# Substitutions in a minibinder against an acyl-CoA transferase

The target is an acyl-CoA transferase from Alphaproteobacteria.

Target sequence: MGSAREAAAKGVKALLEAAAPHAEVRRDQPWPKRPDPGGTIILHDGDPGEPEVTLSPLLYTYTHEFEVEVLGPPGSTNRHELLDQLLIPIGDRIETDRSLGGVAEWVEATAPMTDDVTLESAEPVRGAQLSIVVVYSTSNPLT

Starting binder: DREIKRWLFRRMQRIFLRFIRRYLKRLGDDDLFRIYYPIVSNITDIEELREAVIEFIERFKDVIDDRALRRFRRRMQYYYDEAEDQ

The predicted pose of the binder on its target:
Amino acid sequence: MGSAREAAAKGVKALLEAAAPHAEVRRDQPWPKRPDPGGTIILHDGDPGEPEVTLSPLLYTYTHEFEVEVLGPPGSTNRHELLDQLLIPIGDRIETDRSLGGVAEWVEATAPMTDDVTLESAEPVRGAQLSIVVVYSTSNPLT
Amino acid sequence: DREIKRWLFRRMQRIFLRFIRRYLKRLGDDDLFRIYYPIVSNITDIEELREAVIEFIERFKDVIDDRALRRFRRRMQYYYDEAEDQ
Repeated sequence: MGSAREAAAKGVKALLEAAAPHAEVRRDQPWPKRPDPGGTIILHDGDPGEPEVTLSPLLYTYTHEFEVEVLGPPGSTNRHELLDQLLIPIGDRIETDRSLGGVAEWVEATAPMTDDVTLESAEPVRGAQLSIVVVYSTSNPLT
Repeated sequence: DREIKRWLFRRMQRIFLRFIRRYLKRLGDDDLFRIYYPIVSNITDIEELREAVIEFIERFKDVIDDRALRRFRRRMQYYYDEAEDQ
């Protein structure tokens, strides 16, 4: 049984994998050297931040911002659409289950910032930078 | 390399903008938000962004929780270092 923090991270990764079954989903790993035909999603755990602490009972509530980078499949004329096809299912799955499979009190995504990215010796892809924000509580910061 | 550096710069900038939104809105300082958010959003140079982070921390060190600022400083330093390594 993992901590609330680890459960949230695993929940976000699972959500990304389910939303983009043909993409490579990485967690705290470097950027790919080459574009993947199904796209690449990189999840960064980041820092849970400072909790809101309440008493009676003692409870630590985190608003944990996971940074997510999405690299769409390459496509000289349709890379914007290919990226969009990866982003839409992420949003849809969050909207369908705000509890992240029961590990979170709330989950939401920010709007993406997008740009073209050229990986080494490859045609450009369209990339997105967004956050998946997960609210979870625990009685102990380490559990 | 240049596109990766730009991407990492935008990541650092975006996280800074989110910090500004979270903490200046929490303080009820809509006027300060309206001043700082566009200033940071319009920065295009990573050294300017780094200096803006330092200035922001000094400006708000007696207002924003010290632990939050230390985590923010550490996070910004991490992203700056990653961008410089490219």

All structures and outcomes here are computed, and none is measured experimentally.

## 1. E3S

Binder E3, in helix 1, hydrogen-bonds to the backbone and side chain of target T118. With E3S, the binder ends up with much better predicted binding, and this becomes the parent sequence, the best design so far. Serine keeps just the backbone bond, while binder R10 gains contact with target M113. Removing a negative charge near this acidic surface may be what helps.

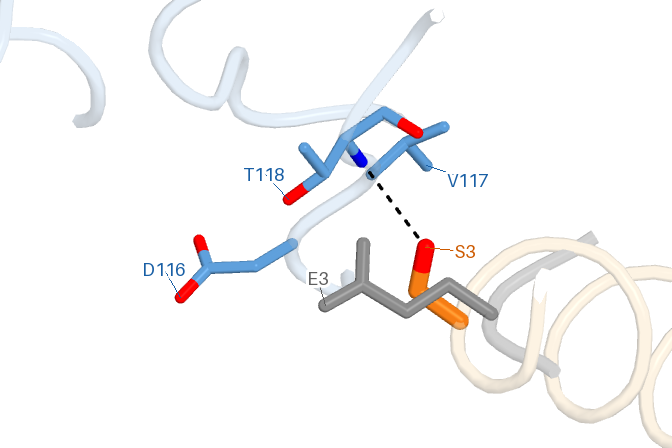
E3S beside target D116, V117 and T118, with the old side chain gray, the new one orange and target residues blue. The close-ups each come from a single predicted structure, whose polar contacts are dashed; only those that persist from model to model count as bonds in the text.

## 2. I15Y+R71Q

Binder I15 in helix 1 rests against target E67, and R71 in helix 4 forms salt bridges with target D47 and E50. This mutant is likely a far poorer binder than the parent sequence, which stays. The model cannot place it reliably. Tyrosine may crowd the interface and glutamine cannot form salt bridges, but their effects aren't separable here.

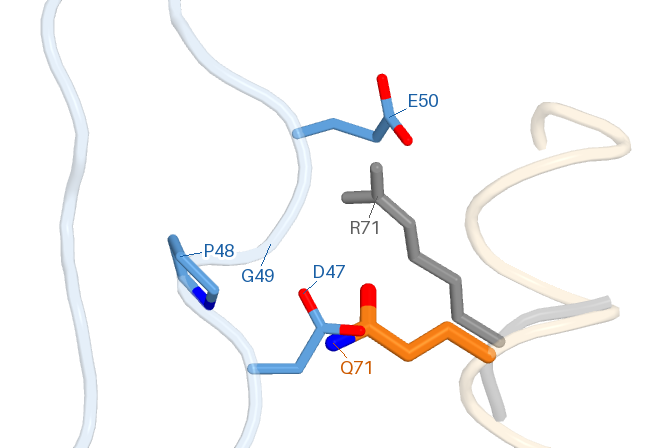
R71Q, overlaid on the parent's pose, near target D47, G49 and E50.

## 3. R75Y

Binder R75 in helix 4 forms a salt bridge with target E67. After R75Y, the model shows a loss in affinity, so arginine stays. Tyrosine lies against target G46 and D47 and hydrogen-bonds to the G46 backbone, while binder R18 picks up E67. These contacts apparently don't repay the lost charge pair.

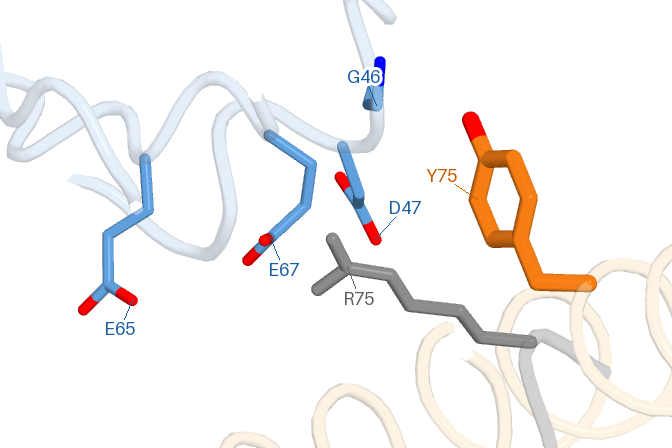
R75Y among target G46, D47, E65 and E67.

## 4. I39K+Y78K

Neither binder I39 (helix 2) nor Y78 (helix 4) makes steady contact with the target. It seems from the prediction that this mutant binds more strongly, and it becomes the parent sequence. Neither lysine makes steady contact either, so contacts don't explain the gain. Long-range attraction to the acidic target is one possibility.

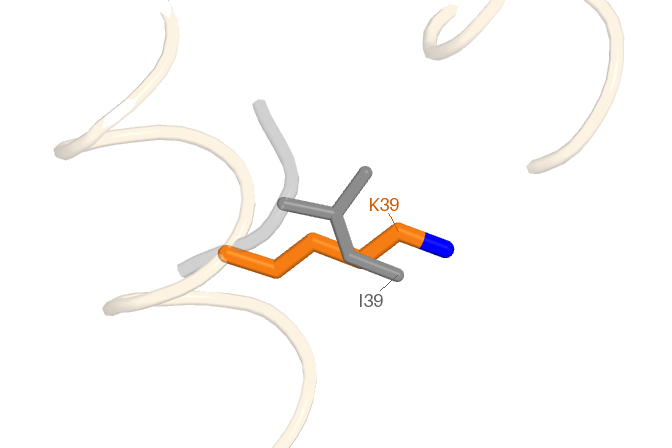
I39K, with no target residue close enough to draw.

## 5. W7H+R14K

Both positions are in binder helix 1. W7 nestles among target W31, E69, D115, V117 and G127 through Q129, and hydrogen-bonds to E69. R14 pairs with target E67, lies along M113, Q129 and L130, and hydrogen-bonds to S131 and the L130 backbone.

Put simply, W7H+R14K makes the binder stick far less tightly in the model, and it is dropped. No dependable pose emerges. Histidine covers less surface than tryptophan, and lysine lacks arginine's flat, multi-donor tip, so either could be responsible.

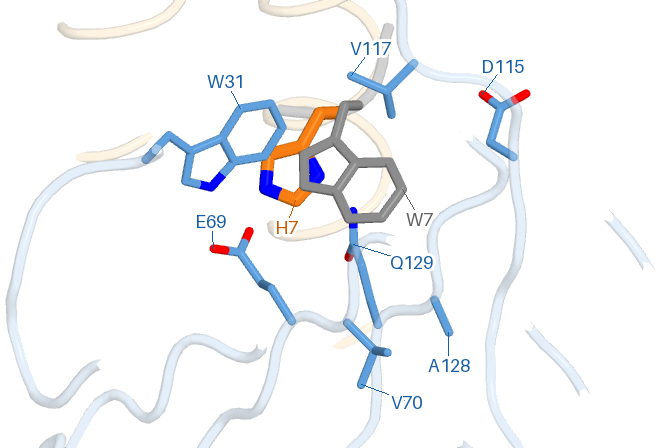
W7H, overlaid on the parent's pose, near target W31, E69, V117 and Q129.

## 6. R18Y

Next comes binder R18 in helix 1, which forms a salt bridge with target E65. R18Y hurts predicted binding badly and is discarded. Tyrosine still touches E65 but cannot complement its charge, suggesting that this position needs a cation more than bulk.

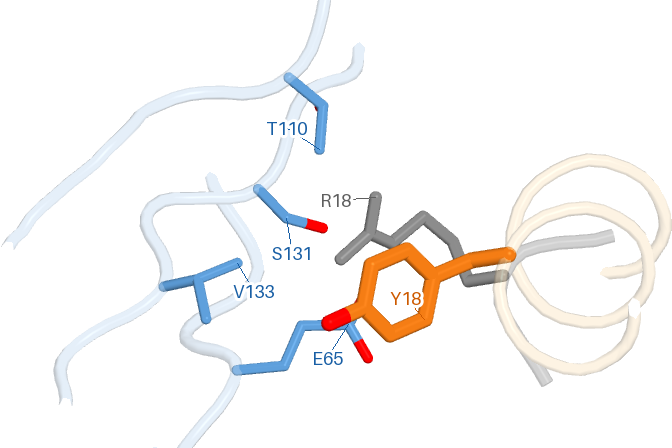
R18Y near target E65, T110, S131 and V133.

## 7. R67Y

Binder R67 in helix 4 leans on target E50. As for R67Y, predicted binding ends up about where it was, and the parent sequence stays. Tyrosine only grazes E50, so the original contact probably contributes little.

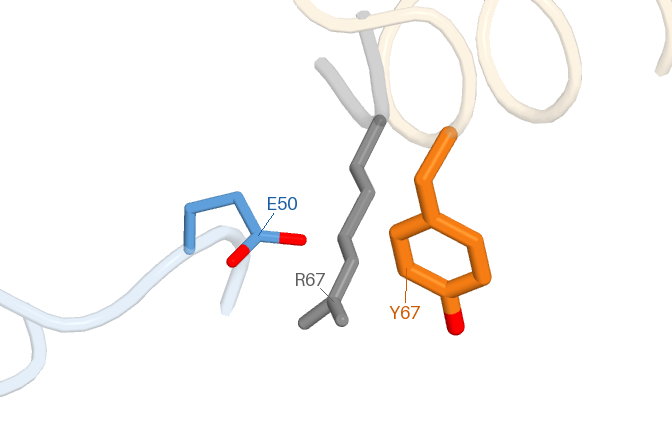
R67Y beside target E50.

## 8. A68V

Binder A68 in helix 4 just brushes target E50. The A68V mutant is likely on par with the parent sequence and isn't kept. Valine hardly reaches E50 either. Binder R67 gains a salt bridge to E50 and R14 a hydrogen bond to target T110, without evident benefit.

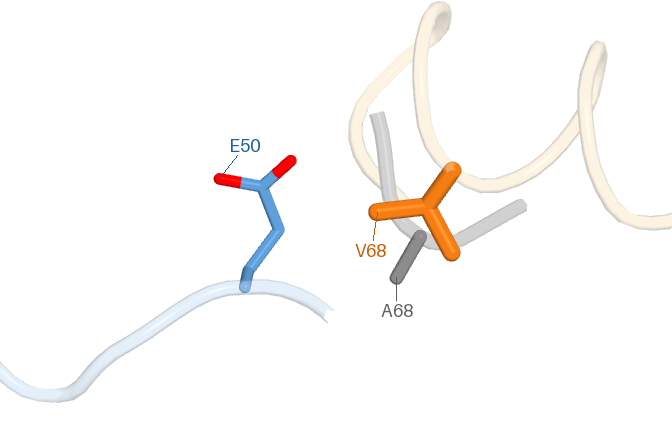
A68V beside target E50.

## 9. D1S+R10M

Binder D1, at the N-terminus, skims target T118. R10 in helix 1 touches target M113, hydrogen-bonds to the T114 backbone and forms a salt bridge with D115. After D1S+R10M, the binder shows a predicted gain in affinity and becomes the parent sequence.

Serine still only skims T118, while methionine lies across target M113, T114, D115 and Q129. That nonpolar contact may outweigh the lost polar bonds, especially as binder R6 still pairs with D115. Removing the charge of D1 could also help, so neither substitution gets sole credit.

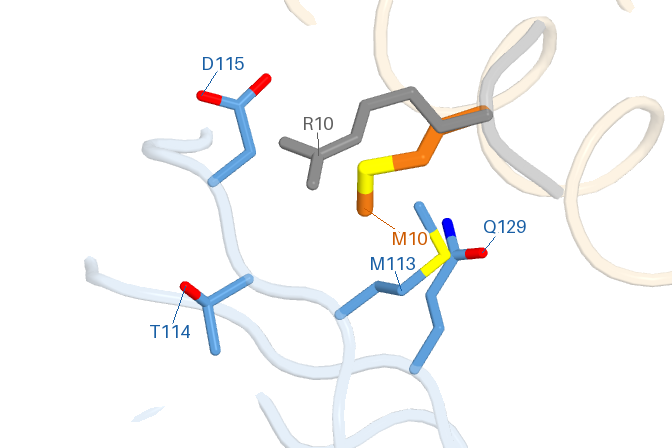
R10M against target M113, T114, D115 and Q129.

## 10. R26K+I35E

Binder R26 (helix 1) and I35 (helix 2) have no lasting target contacts. This mutant seems to bind about as strongly in the model, so the parent sequence stands. The replacements also stay off the target, which probably explains the tolerance.

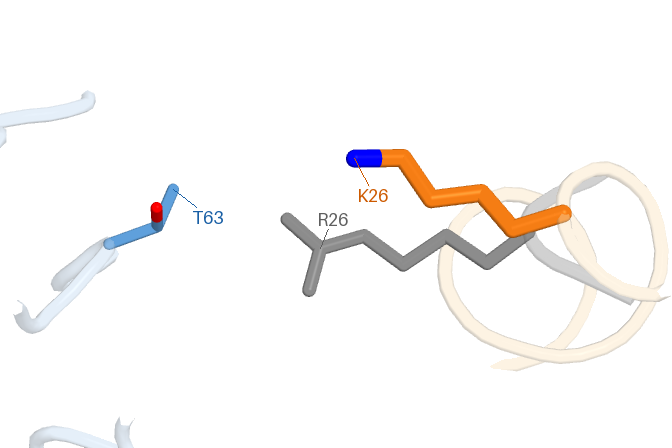
R26K with target T63 nearby.

## 11. Q13K+R75Y

Binder Q13 in helix 1 has no steady target contact, while R75 pairs with target E67. Simply put, this mutant is predicted to stick much less tightly, and it is set aside. K13 stays off the target, and Y75 again settles on target G46 and D47. Binder M10 also loses contact with target T114 and Q129. Given mutant 3, the missing R75 salt bridge is the likelier cause.

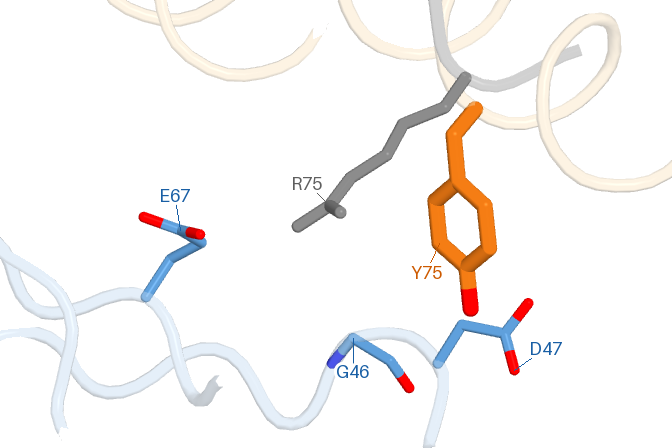
R75Y near target G46, D47 and E67.

## 12. S41D

Now take binder S41 in helix 2, which has no regular contact with the target. S41D leaves predicted binding essentially unchanged and isn't adopted. Aspartate makes no steady contact either, and binder M10 slips off target T114 at no apparent cost. An added negative charge seems tolerable away from the interface.

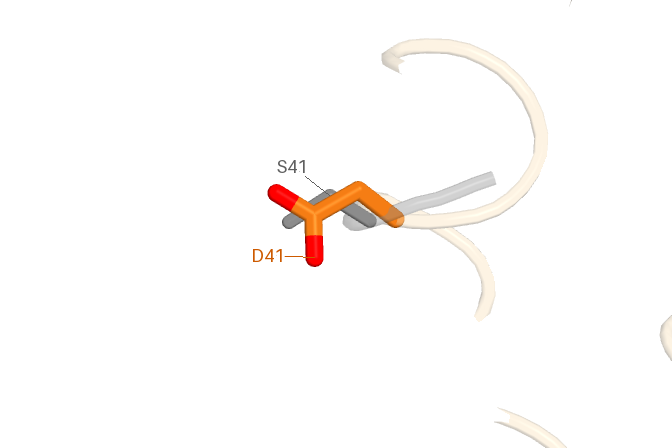
S41D, with no target residue within drawing range.

## 13. L8I+A68V

Binder L8 in helix 1 lacks steady target contact, and A68 grazes target E50. With L8I+A68V, the binder ends up binding about as well in the model, so the parent sequence remains. I8 stays clear of the target. V68 now rests on E50 while binder R67 leaves it, perhaps trading one minor contact for another.

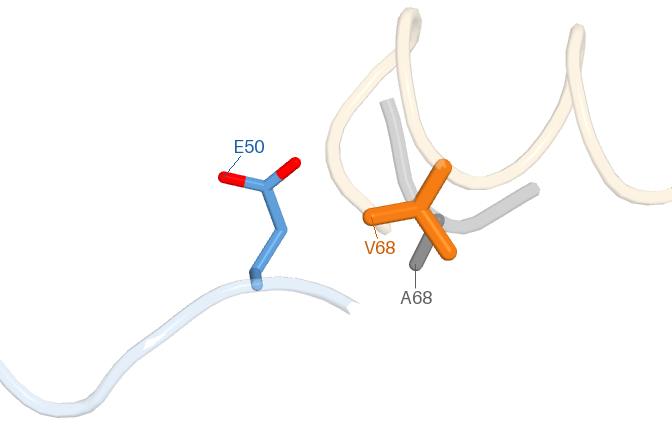
A68V next to target E50.

## 14. W7L+R71L

Binder W7 fills the patch around target W31, V117 and Q129, and R71 bridges target D47 and E50. This mutant is likely a much poorer binder than the parent sequence and is rejected. Its placement on the target is uncertain. Leucine offers neither tryptophan's broad ring nor arginine's charge. Both positions also changed in earlier heavy losses, though never alone.

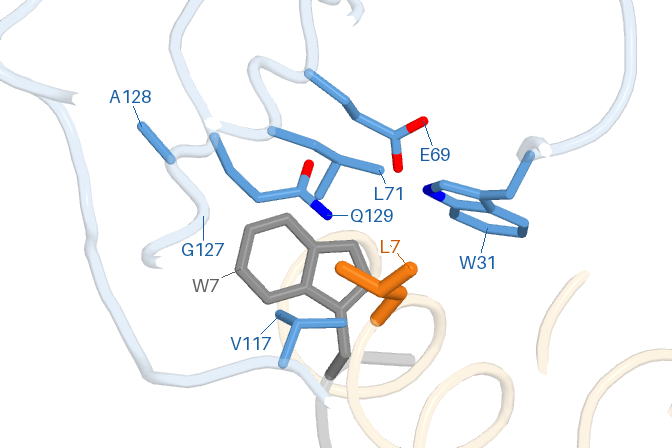
W7L near target W31, E69, L71, V117 and Q129.

## 15. R75Y

Binder R75, still paired with target E67, is now substituted alone in the current parent sequence. After R75Y, predicted affinity falls sharply, and arginine is retained. Tyrosine touches only target G46, and binder R14 loses its bond to the target L130 backbone. R18 again picks up E67, apparently without compensating. Mutant 11 therefore need not have depended on Q13K for its large loss.

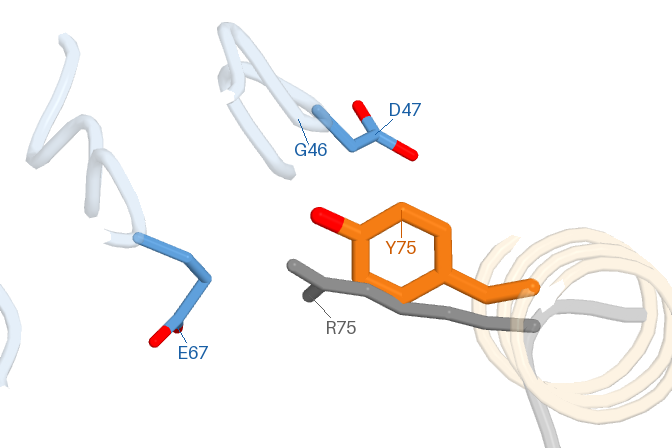
R75Y alongside target G46, D47 and E67.

## 16. R6L+R18M

In binder helix 1, R6 pairs with target D115, while R18 pairs with target E65 and touches T110. It seems this mutant binds far less strongly in the prediction, and the parent sequence stays. The model finds no trustworthy binding arrangement. Neither replacement can form a salt bridge. The result fits R18Y but leaves the contribution of R6 unresolved.

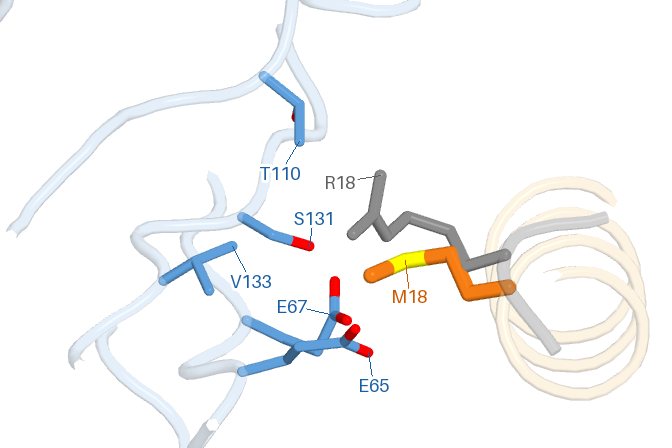
R18M near target E65, E67, T110 and S131.

## What this target wants from a binder

The best design is mutant 9, carrying D1S+E3S+R10M+I39K+Y78K. It has a confidently modelled interface and far better predicted binding than the starting binder.

Final sequence: SRSIKRWLFMRMQRIFLRFIRRYLKRLGDDDLFRIYYPKVSNITDIEELREAVIEFIERFKDVIDDRALRRFRRRMQKYYDEAEDQ

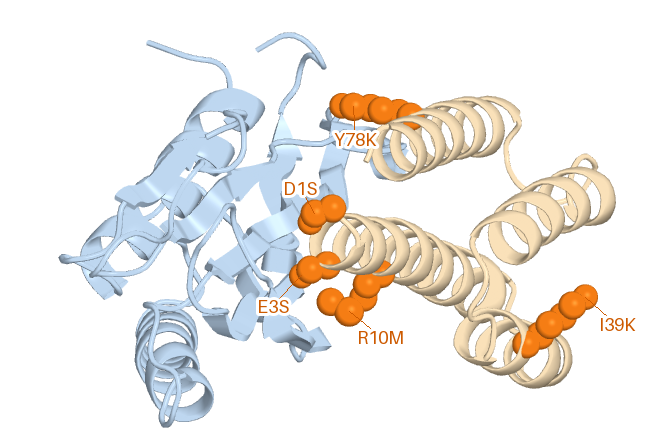
The final complex, with the target pale blue, the binder pale orange and the substituted side chains as orange spheres.

The predictions favor arginines facing the target's acidic strands and loop. The clearest cases are binder R18 against target E65 and R75 against E67, where tyrosine alone worsens the outcome. Binder R6 (to target D115), R11 (E69), R14 (E67) and R71 (D47 and E50) extend this pattern, though none is tested alone.

Between these charges, the favored design has a broad aromatic, binder W7, by target W31 and V117, and a flexible nonpolar M10 over target M113. Near target T118, small neutral S3 does much better than glutamate. Binder positions 67 and 68 tolerate the changes tried, as do 8, 26, 35 and 41, while the lysines at 39 and 78 help as a pair for unclear reasons.

The predictions argue against neutralizing R18 or R75, even in exchange for new contacts, and against restoring an acid at position 3. They also suggest caution about shrinking W7 or replacing R14 or R71, since every combination that does so fares far worse.